# Mutating an antibody against a bacterial PIN domain-containing protein

The target is a bacterial PIN domain-containing protein: MRLLIDTHALIWAVEAPERLGETAAEAIRTPSNMLLLGAGSIWELAIKTSLKKLSLSIPYRSWIEQAMEALGATLLPITVDHADVQAGLPWHHRDPFDRLLAAQAKVEHLPLISADLVFDLYGVTRIG

The starting antibody Fv, with its heavy chain (HC) and light chain (LC) each numbered sequentially: VH: EVTLKESGPALVKPTQTLTLTCTFSGFSLNERLMAAGWIRQPPGKALEWLANIRYTDRKYYNPSLKNRLTISKDTSKNQVVLTMTNMDPVDTATYYCARVGISRIYVWGQGTMVTVSS VL: DIQMTQSPSSLSASVGDRVTITCLASEDINNVLAWYQQKPGKAPKLLIYAADKLQSGVPSRFSGSGSGTDYTLTISSLQPEDFATYYCQQGRDNTYTFGGGTKVEIK

The two are predicted to dock like this:
């Protein structure tokens, strides 16, 4: 099964797996699942690190590379369809990274690994 | 819960090759986020990291020992294996297997003492 | 290789004392530093990672601080179960280096 992972679930999976919900942890651990990391999540990590709003266990560039390798995750790039759907989403909240993830999940028909209940409002299948 | 058990010879002669096996219980080496490693500690001395192996089979070695070390995994047996060539009495130590993360060691085995002498 | 110099090599303290242990890295390790506790005959146990982050299940009397090359482990009020040897470990660049250890003994 192809699964999209949100930024906080990724951080927890790598840094504090005990903080993941049971269903999310099982989905991440299962080798037959294909984990996708949105390009927007990489951008979000870079911005939050630059603003000193996020502290990772190693510098963010190495952290991203090692996290993707450790998880066997592959990158999901941003397409015009993703951006177009994101532009038309209802404003349930203002986080541009979460709105992009929701759009990507809808366009690609991907369940999203996330503890954030806001994704239910966008009609995304949430594992979390 | 995760447990790790080292096995291998307690005594090795100089120049011989040491093979150590770590058997994991409470999780599968085929699981994502799973990484394993080996660390040793000579009697009364500091810890020394030897090698790590990740879920993706990516391997990392202590640069000063790289030519002597091989780490591998057998997911069907839930085992990680360390091979160290050309053993010398200075290699006498307790050898630990471990569950490792990207920058730290989460869980350690009990360790196995390996003595190198003629 | 990045070398870690740990001090002191040993210290004596009483229950309730504040204990401070330092580690000096040979180059900037960008806070990629962990602290371990090892009791005699036992494997080490992780206490602190990323210089100042407390591992789950570790008592809050343990804290870490520092940056760049200089790092510190502090035990705010030493308990009987804290008499052990403590090691720092850098983890930058996918290789690990340990300090020489600090033995904390009961006075």

Every structure and binding outcome here is a prediction from a modeled interface, not a measurement.

## Trial 1: HC N30F + LC N30F

The binder receives HC N30F + LC N30F, and predicted binding is about the same. In CDR-H1, HC Phe30 only grazes target Pro31, as the asparagine does. In CDR-L1, either residue rests against target Pro59. The rings add hydrophobic surface but find no new partners, which may be why little changes. The starting sequence remains the working design.

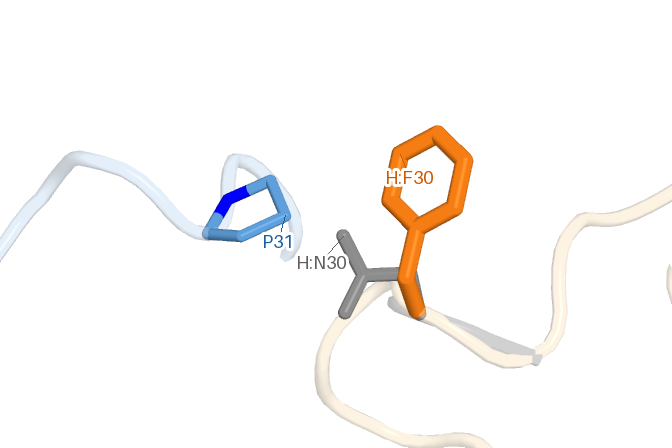
HC N30F near target Pro31, with the old side chain in gray, the new one in orange and the target in blue. Throughout, dashed lines are the polar contacts of just the one model drawn; the discussion ignores those that don't recur across predictions.

## Trial 2: HC T56R + LC N30E

With HC T56R + LC N30E, the modeled interaction is reinforced. In CDR-H2, HC Thr56 hardly reaches target Glu69 and Gly72, whereas the longer arginine lies against Gly72, and neighboring HC Tyr55 now meets target Ala70. LC Glu30 keeps the contact with target Pro59. A positive charge near Glu69 plausibly helps, although neither mutation is tested alone. Both enter the working design.

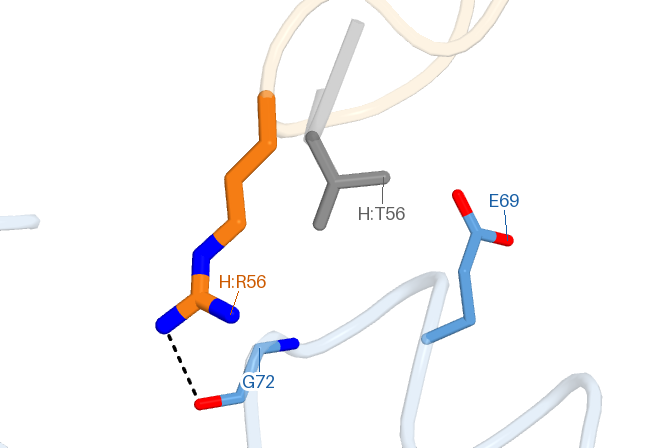
HC T56R with target Glu69 and Gly72.

## Trial 3: HC R54H + LC A50Y

The variant HC R54H + LC A50Y is predicted to be strongly destabilizing for binding. In CDR-H2, HC Arg54 hydrogen-bonds to target Gln66 and forms a salt bridge with Glu69. Histidine, shorter and mostly uncharged, trades both for contact with target Ala70. In CDR-L2, LC Ala50 sits against target Ser57, while tyrosine reaches Ile58 and Pro59 and hydrogen-bonds to Ser62. The lost charge pair, the added bulk or both could be responsible. Neither mutation is kept.

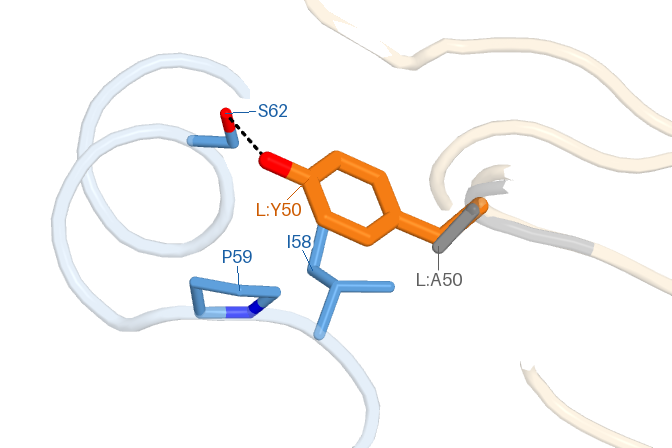
LC A50Y with target Ile58, Pro59 and Ser62, the old binder overlaid on the new pose.

## Trial 4: HC R32M + HC R56H

With HC R32M + HC R56H, the binder is predicted to be far looser than the working design. In CDR-H1, HC Arg32 hydrogen-bonds to the target backbone at Ile28, Thr30, Asn33 and Leu71. Methionine's side chain cannot donate such bonds and finds no lasting contact. HC His56 leaves target Gly72 for Ile28, Arg29 and Pro31 as the antibody shifts, and the HC Arg54 salt bridge breaks. Arg32 may therefore be an anchor, though the histidine could share the blame. The pair is dropped.

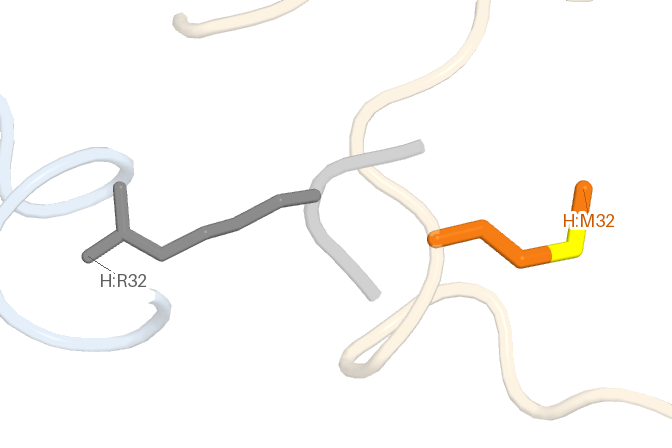
HC R32M, the old binder overlaid on the new pose, with no target residue near enough to draw.

## Trial 5: HC L33G + HC R54W

If the binder undergoes HC L33G + HC R54W, its complex is expected to form less readily. In CDR-H1, HC Leu33 nestles among target Ala13, Ile28, Arg29 and Leu71. Glycine gives up that largely hydrophobic packing for a backbone hydrogen bond with target Ala70. HC Trp54 leans on target Glu69 and Ala70 but cannot reproduce arginine's salt bridge. Either loss could matter, and the working design stands.

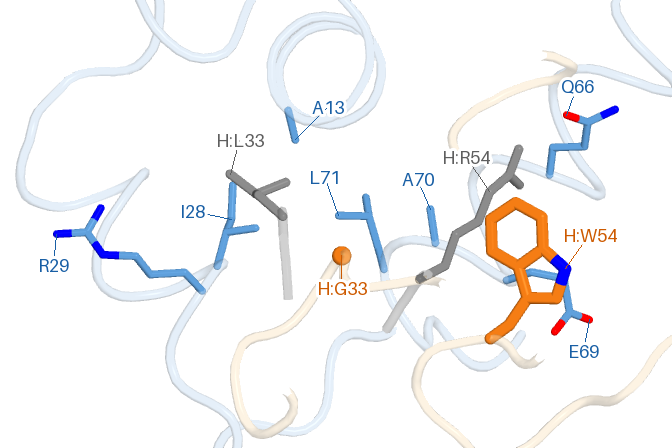
HC L33G + HC R54W with target Ala13, Ile28, Arg29, Gln66, Glu69, Ala70 and Leu71.

## Trial 6: HC R99W + LC N94Q

Put simply, HC R99W + LC N94Q is predicted to leave the binder sticking about as before. In CDR-H3, HC Arg99 only brushes target Pro17, and tryptophan has no consistent partner. In CDR-L3, the longer LC Gln94 firms up a marginal contact with target Gln66. Meanwhile, the salt bridge to target Glu69 passes from HC Arg54 to HC Arg58, so gains and losses may cancel. Neither mutation is adopted.

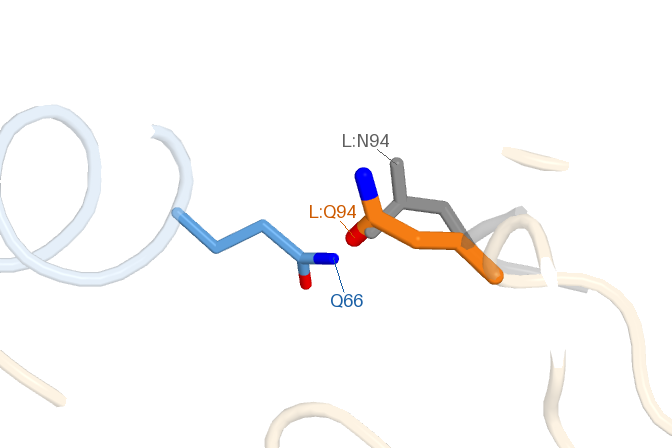
LC N94Q with target Gln66.

## Trial 7: HC E31M + HC I102F

The binder receives HC E31M + HC I102F, and predicted binding improves. In CDR-H3, HC Ile102 touches target Val14, Ile58 and Gln66. Phenylalanine keeps these and adds Trp63 and Ala67, suggesting that the ring fills this mostly hydrophobic patch better. In CDR-H1, methionine gives up the salt bridge from HC Glu31 to target Arg29, so that pair appears dispensable. Elsewhere, HC Arg104 gains a hydrogen bond to target Ser57. The mutations share the credit and both join the working design.

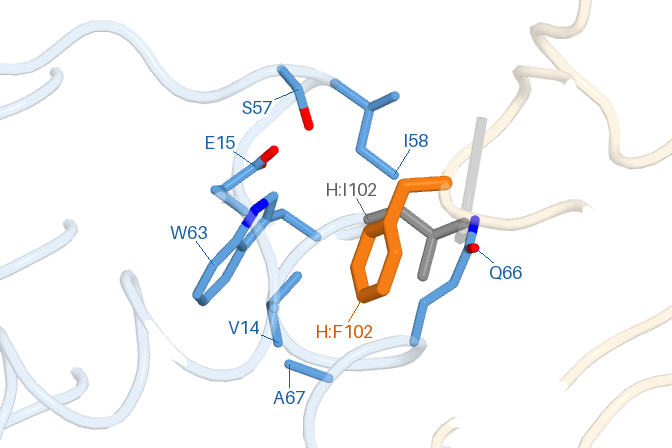
HC I102F among target residues including Val14, Ile58, Trp63, Gln66 and Ala67.

## Trial 8: HC R32K + HC F102I

With HC R32K + HC F102I, the modeled interaction is undermined. HC Arg32 only skims target Pro31 in the current model, and lysine engages more, bonding to the target backbone at Arg29, Asn33 and Leu71. Restoring HC Ile102, however, loses target Val14, Trp63 and Ala67. This fits a preference for the aromatic ring, without showing that lysine is harmless. The working design is unchanged.

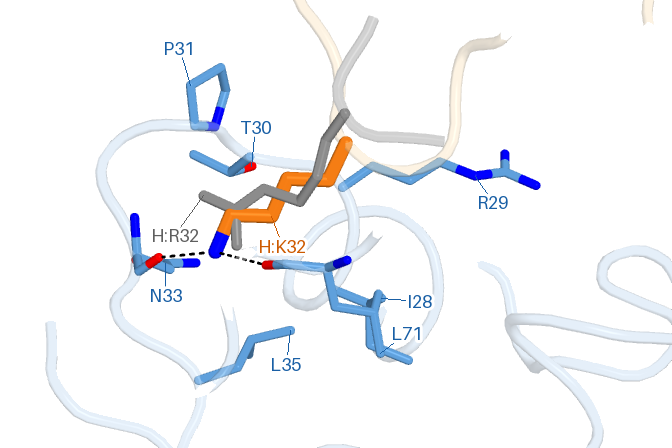
HC R32K among target residues including Arg29, Pro31, Asn33 and Leu71.

## Trial 9: HC S103V + LC K53Y

For HC S103V + LC K53Y, the computed verdict is a much less stable complex. In CDR-H3, HC Ser103 lightly touches target Ile58 and Gln66, while valine presses against Ser57 and Ile58. In CDR-L2, tyrosine replaces the hydrogen bond from LC Lys53 to target Ser55 with simple packing. The antibody moves, and HC Arg54 loses target Gln66 and Glu69. Crowding by the branched valine or loss of lysine's charge might explain this. Both mutations are discarded.

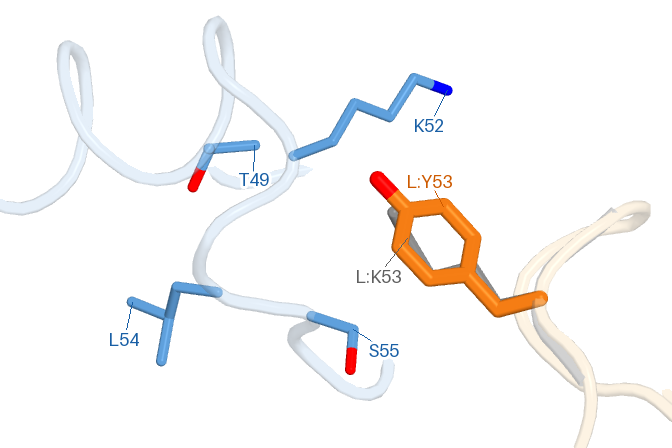
LC K53Y with target Thr49, Lys52, Leu54 and Ser55, the old binder overlaid on the new pose.

## Trial 10: HC Y55H + LC E30W

Carrying HC Y55H + LC E30W, the binder is expected to be far looser than the working design. HC Tyr55 rests on target Ala70, which the smaller histidine scarcely reaches. LC Trp30 meets target Pro59 as glutamate does, but LC Val32 loses that proline and HC Arg104 loses its bond to target Ser57. These modest changes do not fully explain so large a decline. Neither mutation is retained.

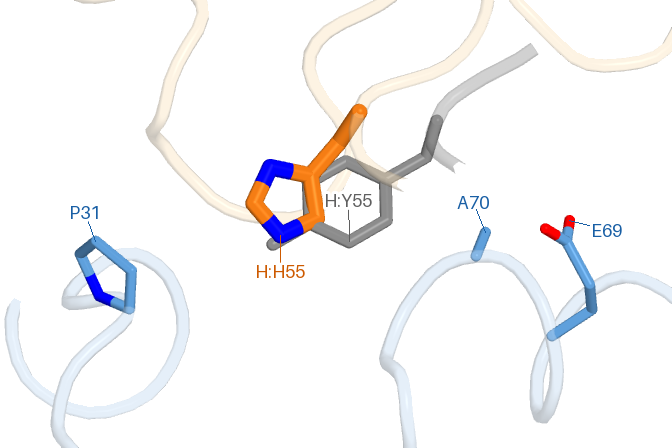
HC Y55H with target Pro31, Glu69 and Ala70.

## Trial 11: HC Y55W + HC R104K

If the binder takes on HC Y55W + HC R104K, the complex is predicted to form less readily. HC Trp55 contacts target Pro31 in place of Ala70. In CDR-H3, HC Arg104 links a salt bridge to target Glu15 with a hydrogen bond to Ser57, whereas lysine only grazes Glu15. Arginine's broad guanidinium group may span partners that lysine's single amine cannot, though the tryptophan may also cost something. The working design stays.

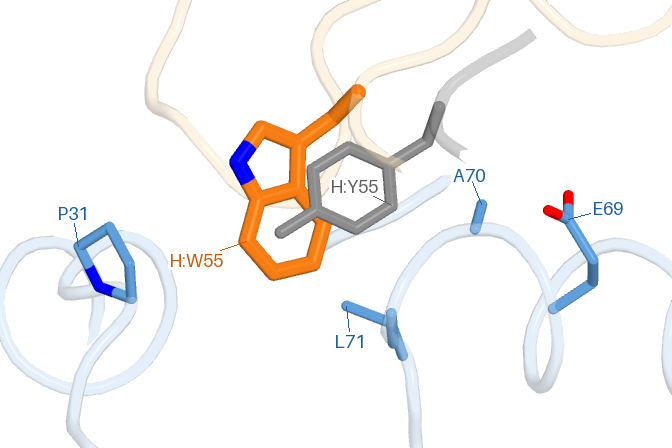
HC Y55W with target Pro31, Glu69, Ala70 and Leu71.

## Trial 12: HC N30Y + HC F102I

In short, HC N30Y + HC F102I makes the modeled binder stick much less tightly. HC Asn30 has no stable partner, while tyrosine reaches target Pro17, Glu18 and Ala25 and bonds to the Leu20 backbone. HC Ile102 keeps most of phenylalanine's contacts but loses target Ala67. The antibody repositions, separating HC Arg54 from target Gln66 and Glu69, so the new contacts seem to come at the expense of more useful ones. The pair is set aside.

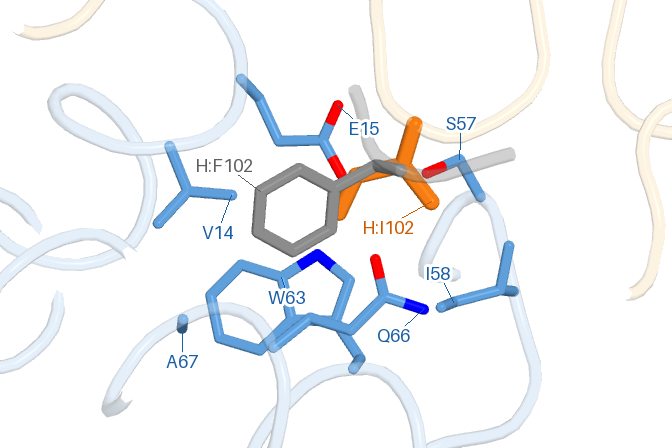
HC F102I among target residues including Val14, Ile58, Trp63, Gln66 and Ala67.

## Trial 13: LC V32I + LC Y49F

The binder receives LC V32I + LC Y49F, and predicted binding declines sharply. In CDR-L1, LC Ile32 touches target Ile58 and Pro59 as valine does. In the framework, LC Phe49 retains tyrosine's contact with target Ser57. Yet the pose changes, and HC Arg104 loses Ser57 while LC Glu30 loses Pro59. The fit may be sensitive to an added carbon or a missing hydroxyl, but the mutated residues' own contacts do not reveal why. Neither mutation is kept.

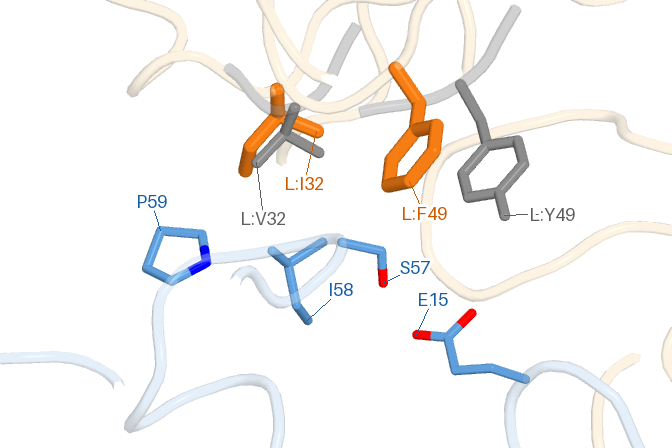
LC V32I + LC Y49F with target Glu15, Ser57, Ile58 and Pro59.

## Trial 14: HC N30Y + LC V32Y

With HC N30Y + LC V32Y, the computed interaction is severely undermined. HC Tyr30 again reaches the target around Pro17 and Leu20. LC Tyr32 keeps target Ile58 but exchanges Pro59 for a hydrogen bond to Ser62. As in trial 12, the antibody shifts and the HC Arg54 salt bridge breaks. Since HC Phe30 is tolerated in trial 1, tyrosine's hydroxyl may encourage this pose, although the accompanying mutations and backgrounds differ. The working design holds.

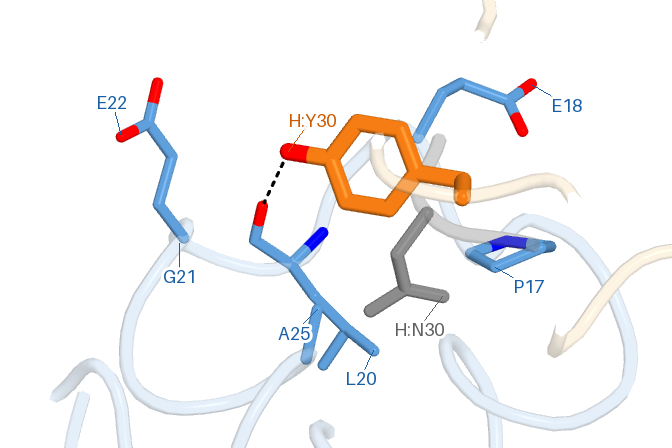
HC N30Y near target Pro17, Glu18, Leu20 and Ala25, the old binder overlaid on the new pose.

## Trial 15: HC D57G + LC K53R

The variant HC D57G + LC K53R is predicted to be stabilizing for binding. LC Lys53 hydrogen-bonds to target Ser55. Arginine keeps that bond, adds others to the Ser55 and Leu56 backbone, lies against Ser57 and forms a salt bridge with Glu15. Its multiple donors appear well suited to this loop. In CDR-H2, neither HC Asp57 nor glycine holds a target contact, but removing a negative charge from a loop facing glutamates could help indirectly. Both mutations enter the working design.

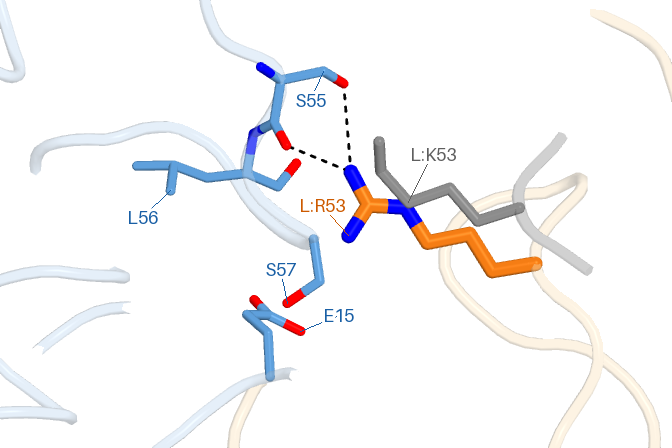
LC K53R with target Glu15, Ser55, Leu56 and Ser57.

## Trial 16: HC L33G + LC A50G

Put simply, HC L33G + LC A50G is expected to make the binder stick far less tightly. HC Leu33 now shares a backbone hydrogen bond with target Ala70, while glycine only brushes Ala70 and Leu71. LC Gly50 nearly loses alanine's contact with target Ser57, and the antibody settles differently. Glycine removes packing surface and frees the backbone, which may loosen both loops. Neither mutation is carried forward.

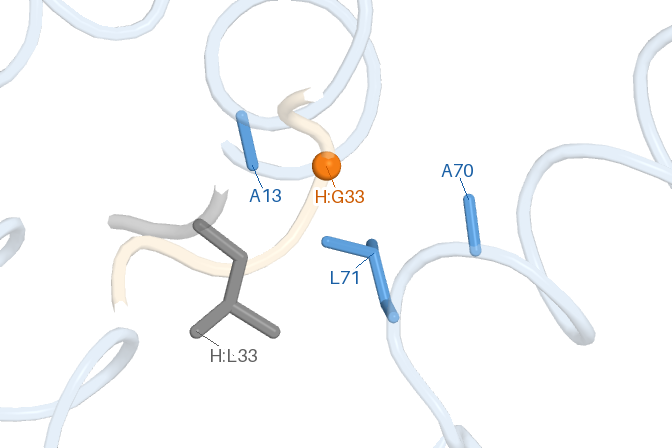
HC L33G with target Ala13, Ala70 and Leu71, the old binder overlaid on the new pose.

## The final design and what the target wants

The best design comes from trial 15 and carries HC E31M + HC T56R + HC D57G + HC I102F + LC N30E + LC K53R. Its interface is modeled with confidence, and its predicted binding is far better than the starting antibody's.

Its sequence: VH: EVTLKESGPALVKPTQTLTLTCTFSGFSLNMRLMAAGWIRQPPGKALEWLANIRYRGRKYYNPSLKNRLTISKDTSKNQVVLTMTNMDPVDTATYYCARVGFSRIYVWGQGTMVTVSS VL: DIQMTQSPSSLSASVGDRVTITCLASEDIENVLAWYQQKPGKAPKLLIYAADRLQSGVPSRFSGSGSGTDYTLTISSLQPEDFATYYCQQGRDNTYTFGGGTKVEIK

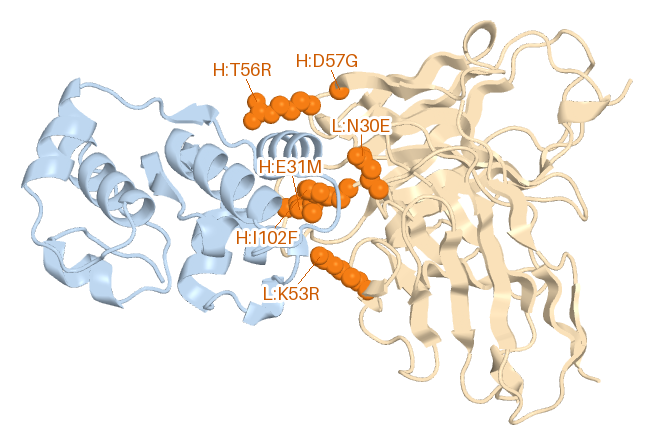
The final complex, with the target in pale blue, the binder in pale orange and side chains that differ from the start as orange spheres.

Because the mutations come in pairs, preferences at single positions are inferences. The predictions favor an aromatic HC Phe102 against target Val14, Ile58, Trp63 and Ala67, surrounded by arginines that reach carboxylates and backbone carbonyls. HC Arg54, Arg56 and Arg58 face target Glu65 and Glu69. HC Arg104 and LC Arg53 link target Glu15 with the Ser55 to Ser57 loop, and HC Arg32 bonds to the target backbone at Ile28, Asn33 and Leu71.

They also favor keeping HC Leu33 and Tyr55 beside target Ala70, and LC Glu30, Val32, Tyr49 and Ala50 along target Ser57 to Pro59. They argue against replacing those arginines, even with lysine, against glycine at HC 33 or LC 50, against extra bulk at LC 32 or LC 50, and against tyrosine at HC 30. Every variant that shifts the pose is predicted to bind far worse, so new contacts look most useful when they preserve the antibody's placement.